The target is ribosome-binding factor A from Desulfobacterales.

Target sequence: MKSYPRSDRISARIREEISNVLTREIKDPRLNNITVTSVKMNTNLKQARIYYCLLGDEAQKKDAANGLKSALGFIKREMARRLGLRYMPDIKFIFDESFDYSSKIDKLFNTLNKNEHEE

Starting binder: QFPREVRRVRRRAMRKMREIMKNRGSVEDMREVFREAFQELIALIQQPRGDDEESRAKRKVIRDAYQRLQEDIFKLVAEHYRRRRRRRRRRRRR

Predicted structure:
Amino acid sequence: MKSYPRSDRISARIREEISNVLTREIKDPRLNNITVTSVKMNTNLKQARIYYCLLGDEAQKKDAANGLKSALGFIKREMARRLGLRYMPDIKFIFDESFDYSSKIDKLFNTLNKNEHEE
Amino acid sequence: QFPREVRRVRRRAMRKMREIMKNRGSVEDMREVFREAFQELIALIQQPRGDDEESRAKRKVIRDAYQRLQEDIFKLVAEHYRRRRRRRRRRRRR
Repeated sequence: MKSYPRSDRISARIREEISNVLTREIKDPRLNNITVTSVKMNTNLKQARIYYCLLGDEAQKKDAANGLKSALGFIKREMARRLGLRYMPDIKFIFDESFDYSSKIDKLFNTLNKNEHEE
Repeated sequence: QFPREVRRVRRRAMRKMREIMKNRGSVEDMREVFREAFQELIALIQQPRGDDEESRAKRKVIRDAYQRLQEDIFKLVAEHYRRRRRRRRRRRRR
């Protein structure tokens, strides 16, 4: 039985702490409905890719991306403090395309709703 | 255990969707069912913690279930409203 790589243990820790920071420490309303779906570390532990989705439409997706960009510095500082790291790995937020709420189903509902009001 | 939970989310969502259409419920009722299913799958996707093979496989199961749920809902809803449009057109031709 093999032990987990250190990157997997760090990834799990980052996922937990970044979810807490997004939920409890950030007051930006653009980030209210974000969920972190996974975290992938490279093997040298210098980069963390944070995959996320949100409960929202296309405009809210754009707002969330902008909000994450604005909050990046704060997020890195909080994560370093919580993880006890002198330097936080590079963080990159990547929208999880396989979990897109604003897909064709939401578009279908919008179309049906519009037709009901016109009738 | 884990595949069972995913299947339950999908089955519940489809059952509720059919009930809404049978009872002439609103489009917003259907949107809420889809929203709830999305939130349930998101809760499940947060359970695998790392980036090991087992965790990736679990997340893949959930992602695949979400894609299938979307396709199943699309087909169900689109067919329902197509039938309603045909019935209304026949009445107008009297």

All structures and binding effects here were predicted, not measured, and may be mistaken.

## Mutant 1: Y66Q

Y66Q scored below the parent, the starting design. On the binder's third helix, tyrosine had lain against target F99 and D100 and hydrogen-bonded to the D100 backbone. Glutamine kept only the F99 contact, probably lacking the ring's reach and surface.

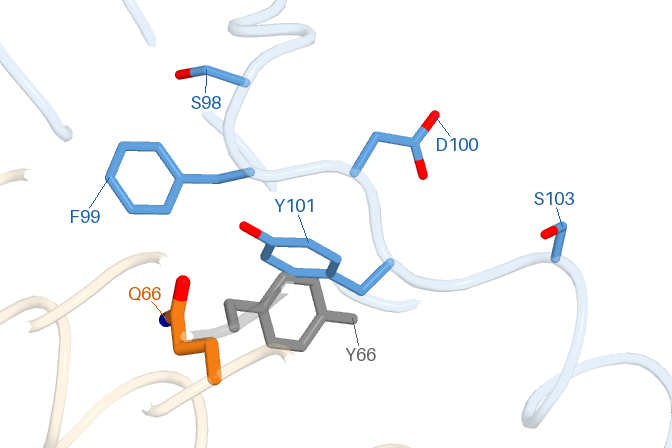
Y66Q near target F99 and D100, with the old side chain gray, the new one orange and target residues blue. The close-ups each come from a single predicted structure, whose polar contacts are dashed; the text counts only contacts that most of the models share.

## Mutant 2: R31A

R31A was far less likely to bind, by the model. This helix 2 arginine had formed a salt bridge with target D106, hydrogen-bonded to N110 and rested against F109. Alanine offered neither charge nor length, and the binder could not be placed with confidence.

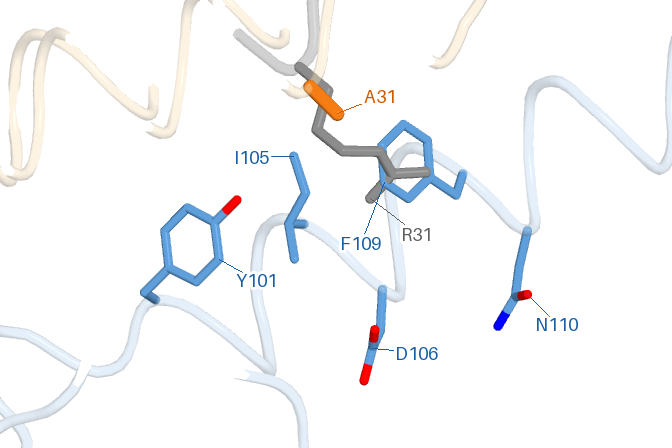
R31A beside target D106, F109 and N110.

## Mutant 3: L41R, D51S

Together, L41R and D51S scored far below the parent. On helix 2, arginine only grazed target F99, which leucine had contacted. In the loop between helices 2 and 3, serine removed a negative charge near target D8 and touched Y4 instead. Any relief was apparently outweighed, as binder F38 and I45 lost target Y101 and T37, respectively.

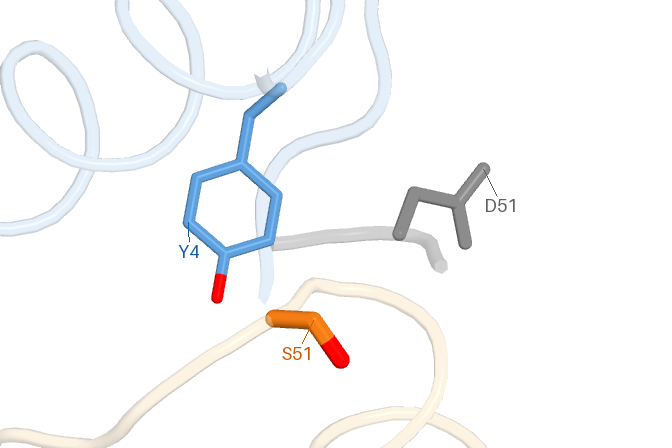
D51S near target Y4, with the old binder superimposed on the new pose.

## Mutant 4: F34L, L41D

The pairing of F34L with L41D was computed to be unfavorable. On helix 2, L34 preserved phenylalanine's contacts with target Y101, I105 and F109, but D41 lost target F99. Charge beside that ring may have been the problem, though neither substitution at 41 was tested alone.

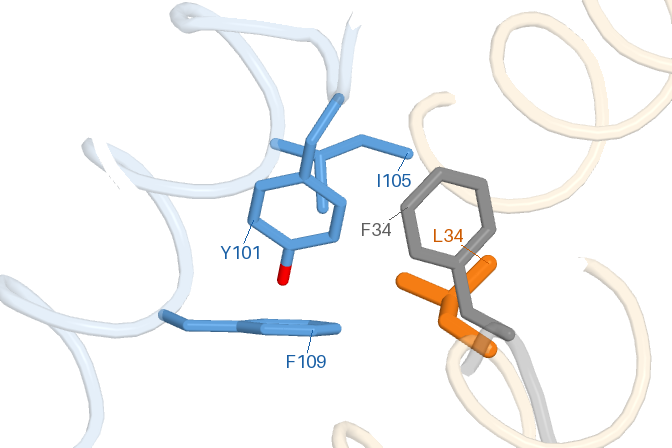
F34L against target Y101, I105 and F109.

## Mutant 5: F34Y

F34Y scored above the parent and replaced it. The ring stayed against target Y101, I105 and F109, and tyrosine added a hydrogen bond to the Y101 backbone. That plausibly outweighed losses elsewhere, including the salt bridge from binder R63 to target D96.

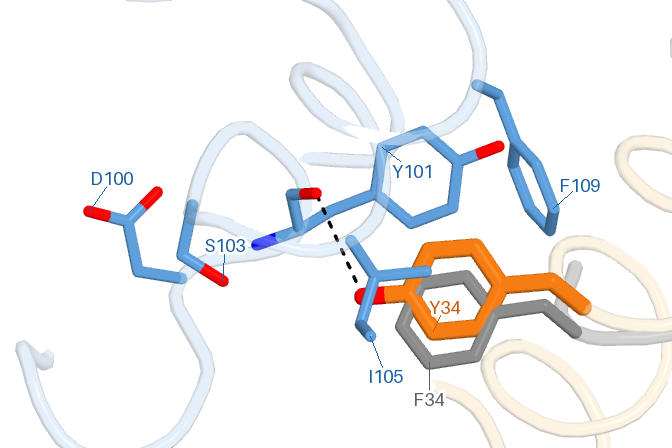
F34Y among target Y101, I105 and F109.

## Mutant 6: P48I, D51E

With P48I and D51E, the binder was more likely to bind, by the model, and both loop mutations were carried forward. Isoleucine, like proline, merely brushed target R15. Whereas aspartate had sat near the like-charged target D8, the longer glutamate reached target S11, A12, S38 and V39, bonding to the V39 backbone and forming a salt bridge with R15. Binder R56 also paired with target D8. The contacts pointed to E51, although the mutations came together.

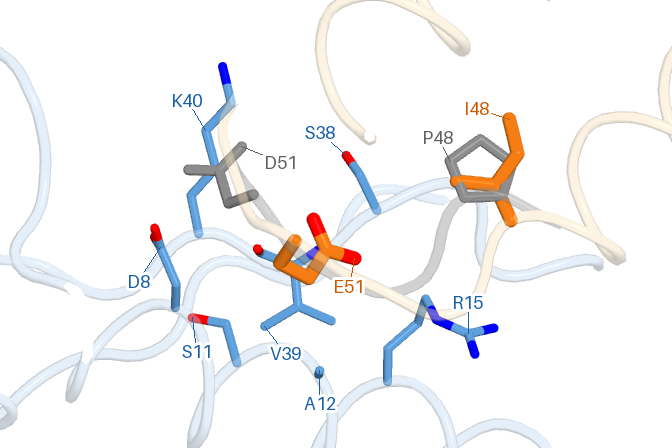
D51E and P48I near target D8, S11, A12, R15, S38 and V39.

## Mutant 7: E28V, I48A

E28V plus I48A scored below the new parent. On helix 2, valine gave up a marginal contact with target N113, while A48 gained a backbone hydrogen bond to target R15. Binder R59 left target S38, but these small shifts did not clearly explain the decline.

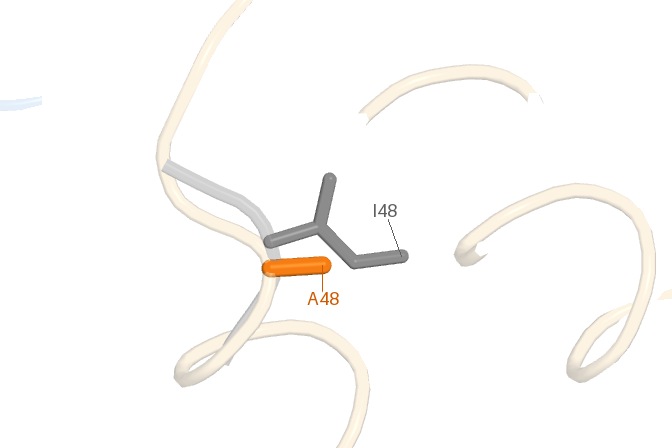
I48A, with no target residue close enough to draw.

## Mutant 8: E28D, R31M, F38Y

The helix 2 combination of E28D, R31M and F38Y was computed to be strongly unfavorable. The binder adopted a different pose, with D28 making no steady contact and M31 trading arginine's partners for target F99. Residue 38 moved from target L54, L55, F99 and Y101 to Y101, K104 and I105. Given R31A, losing the arginine was a likely contributor.

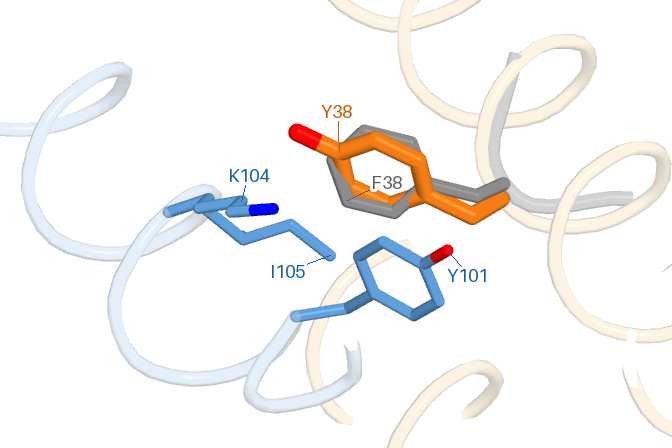
F38Y near target Y101, K104 and I105, with the old binder superimposed on the new pose.

## Mutant 9: R31S, Y34D, V77W

A mutant carrying R31S, Y34D and V77W was less likely to bind, by the model. S31 lost the salt bridge to target D106, and D34 lost target F109 and the bond to the Y101 backbone. On helix 3, W77 shifted from target L108 and F109 to F109 and L112. Its bulk may have compensated partly for the shortened helix 2 side chains.

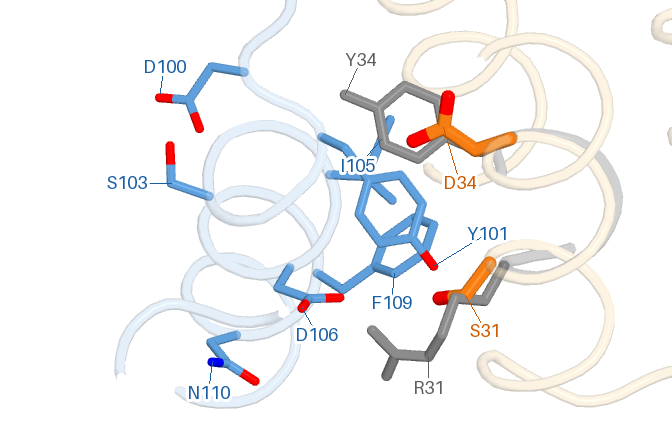
Y34D and R31S facing target Y101, I105, D106, F109 and N110.

## Mutant 10: Q67K

Q67K scored about level with the parent and was not kept. Neither side chain at this helix 3 position contacted the target steadily, which probably explained the indifference to charge.

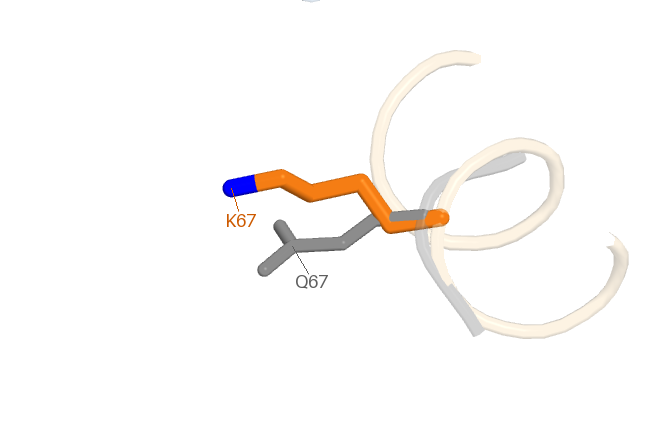
Q67K, with no target residue near enough to show.

## Mutant 11: E51V

On its own, E51V was computed to be unfavorable. Valine touched target D8 and A12 but lost the R15 salt bridge and the V39 backbone bond, and binder R56 parted from target D8. This isolated the value of E51, which seemed to need both its length and its carboxylate.

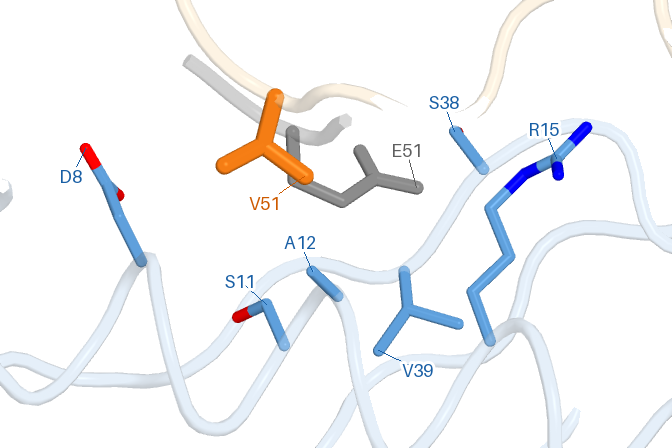
E51V near target D8, A12, R15 and V39.

## Mutant 12: Y34M, F38Y, R49E

Combining Y34M, F38Y and R49E gave a mutant that scored below the parent. M34 lost target I105 and the Y101 backbone bond, while Y38 exchanged target Y101 for C53. In the loop, E49 lost arginine's backbone hydrogen bond to target R15. Any of these could have contributed.

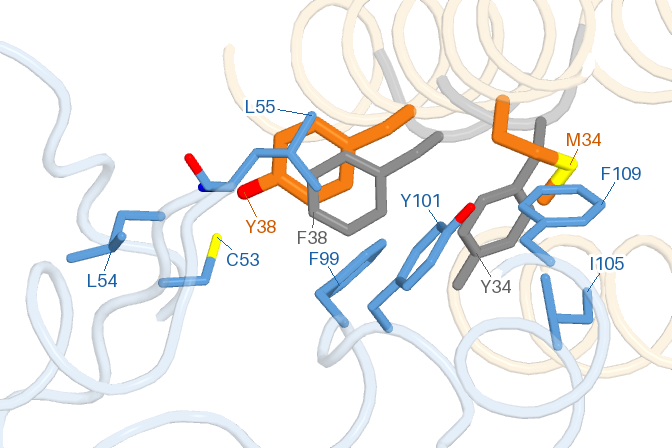
F38Y and Y34M near target C53, L55, F99, Y101, I105 and F109.

## Mutant 13: I42D, Y81K

I42D with Y81K made binding much less likely, by the model. On helix 2, D42 hydrogen-bonded to target T35 but abandoned C53 and F99. On helix 3, K81 bonded to target T111 instead of covering L112. Both traded nonpolar contact for polar, apparently a poor exchange, and binder E51 also lost its salt bridge to target R15.

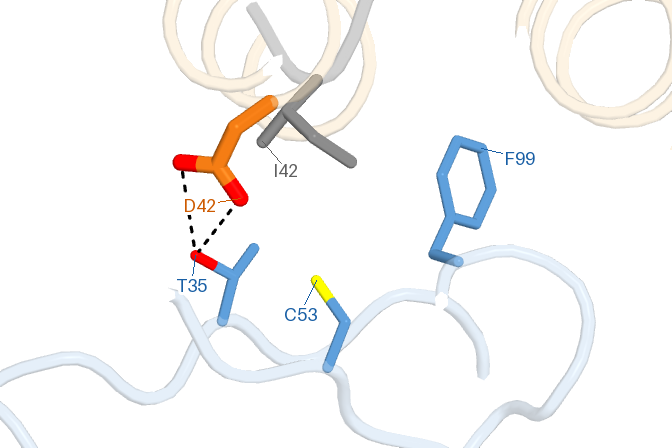
I42D beside target T35, C53 and F99.

## Mutant 14: M30I, R49P

The model found M30I with R49P unfavorable. On helix 2, I30 still met target F109, but P49 lost the backbone bond to target R15. Proline has no amide hydrogen and restricts the backbone, so it may have disturbed the loop. Binder Y66 also lost its bond to target D100.

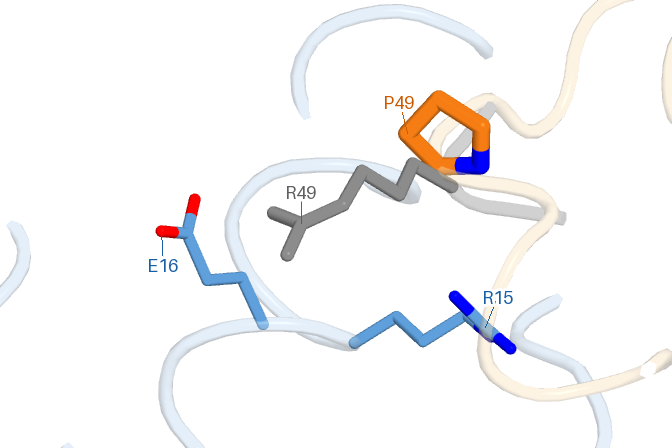
R49P near target R15 and E16.

## Mutant 15: I48E, Y66N

The I48E and Y66N mutant scored below the parent. E48 gained a backbone bond to target R15. N66 still touched target F99 but bonded to the S98 backbone instead of D100's, and binder I62 lost that same F99 contact. As with Y66Q, a smaller amide seemed a poor substitute for tyrosine.

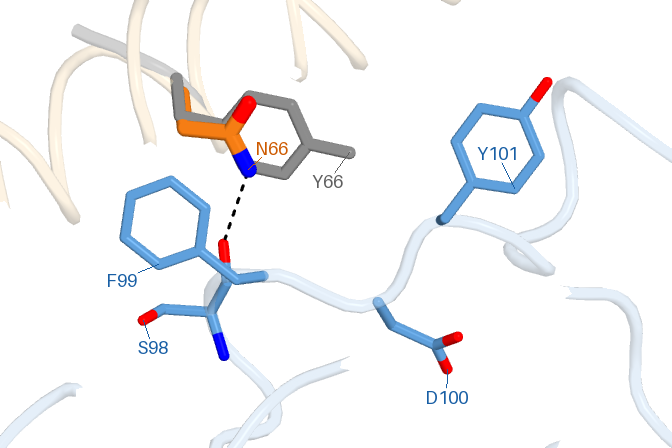
Y66N beside target S98, F99 and D100.

## Mutant 16: Y34L, Q39E, Q70M

Y34L, Q39E and Q70M were jointly computed to be unfavorable. L34 lost target Y101, and E39, on helix 2, left target L55. On helix 3, M70 touched target Y101 and I105 but could not reproduce glutamine's hydrogen bonds to S103 and the D100 backbone. The cost may have been shared.

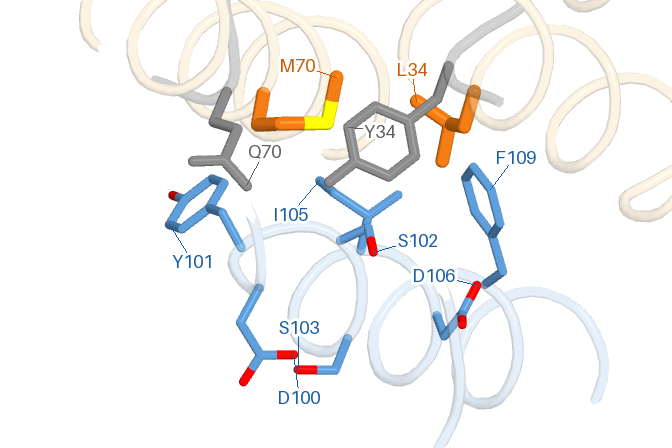
Y34L and Q70M near target D100, Y101, S103, I105 and F109.

## Mutant 17: Y34F, I62L, F74R

The mutant with Y34F, I62L and F74R scored above the parent, and all three were kept. F34 gave up the hydrogen bond but retained target Y101, I105 and F109. On helix 3, L62 stayed against target F99, while R74 kept target L108 and released K104 and I105. Nearby, binder I73 and V77 gained target F109 and L112, respectively. Helix 3 may have settled better, but the contacts did not single out a cause.

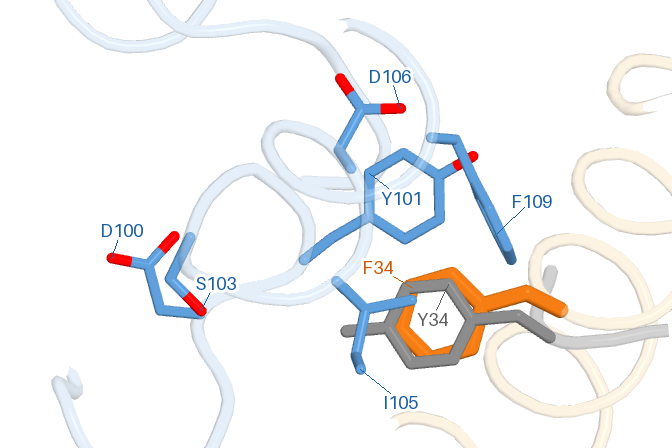
Y34F against target Y101, I105 and F109.

## What the predictions favor

That last mutant was the best overall. It differed from the start by P48I, D51E, I62L and F74R and scored far above it, with a confidently predicted interface.

Final binder: QFPREVRRVRRRAMRKMREIMKNRGSVEDMREVFREAFQELIALIQQIRGEDEESRAKRKVLRDAYQRLQEDIRKLVAEHYRRRRRRRRRRRRR

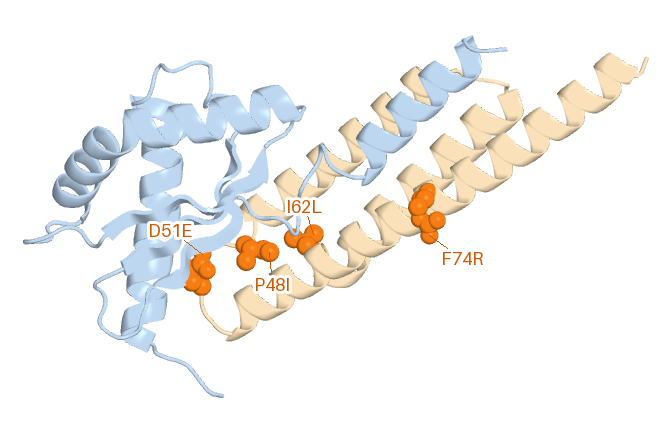
The final complex, with the target pale blue, the binder pale orange and side chains that differ from the start as orange spheres.

The predictions favored broad nonpolar coverage of target F99, Y101, I105, L108, F109 and L112. Binder position 34 did best as phenylalanine or tyrosine, and 66 as tyrosine, which also reached the target D100 backbone. Binder F38, I42 and Y81 appeared worth keeping, though they were only changed in combinations. V27, M30, L62, I73 and V77 completed the binder's hydrophobic face.

Two charged binder positions had direct support from single mutations. Position 31 called for arginine, facing target D106, F109 and N110. Position 51 called for glutamate, lying along target S11, A12, S38 and V39. Its bond to the V39 backbone persisted in the final model, although its R15 salt bridge did not. Binder position 67 tolerated lysine, and 74 did not need an aromatic ring.

The predictions argued against replacing binder R31, putting valine at 51 or swapping Y66 for an amide. Less certainly, they disfavored charge at 41 or 42 and nonaromatic residues at 34. New hydrogen bonds often failed to rescue mutants that had given up nonpolar contact.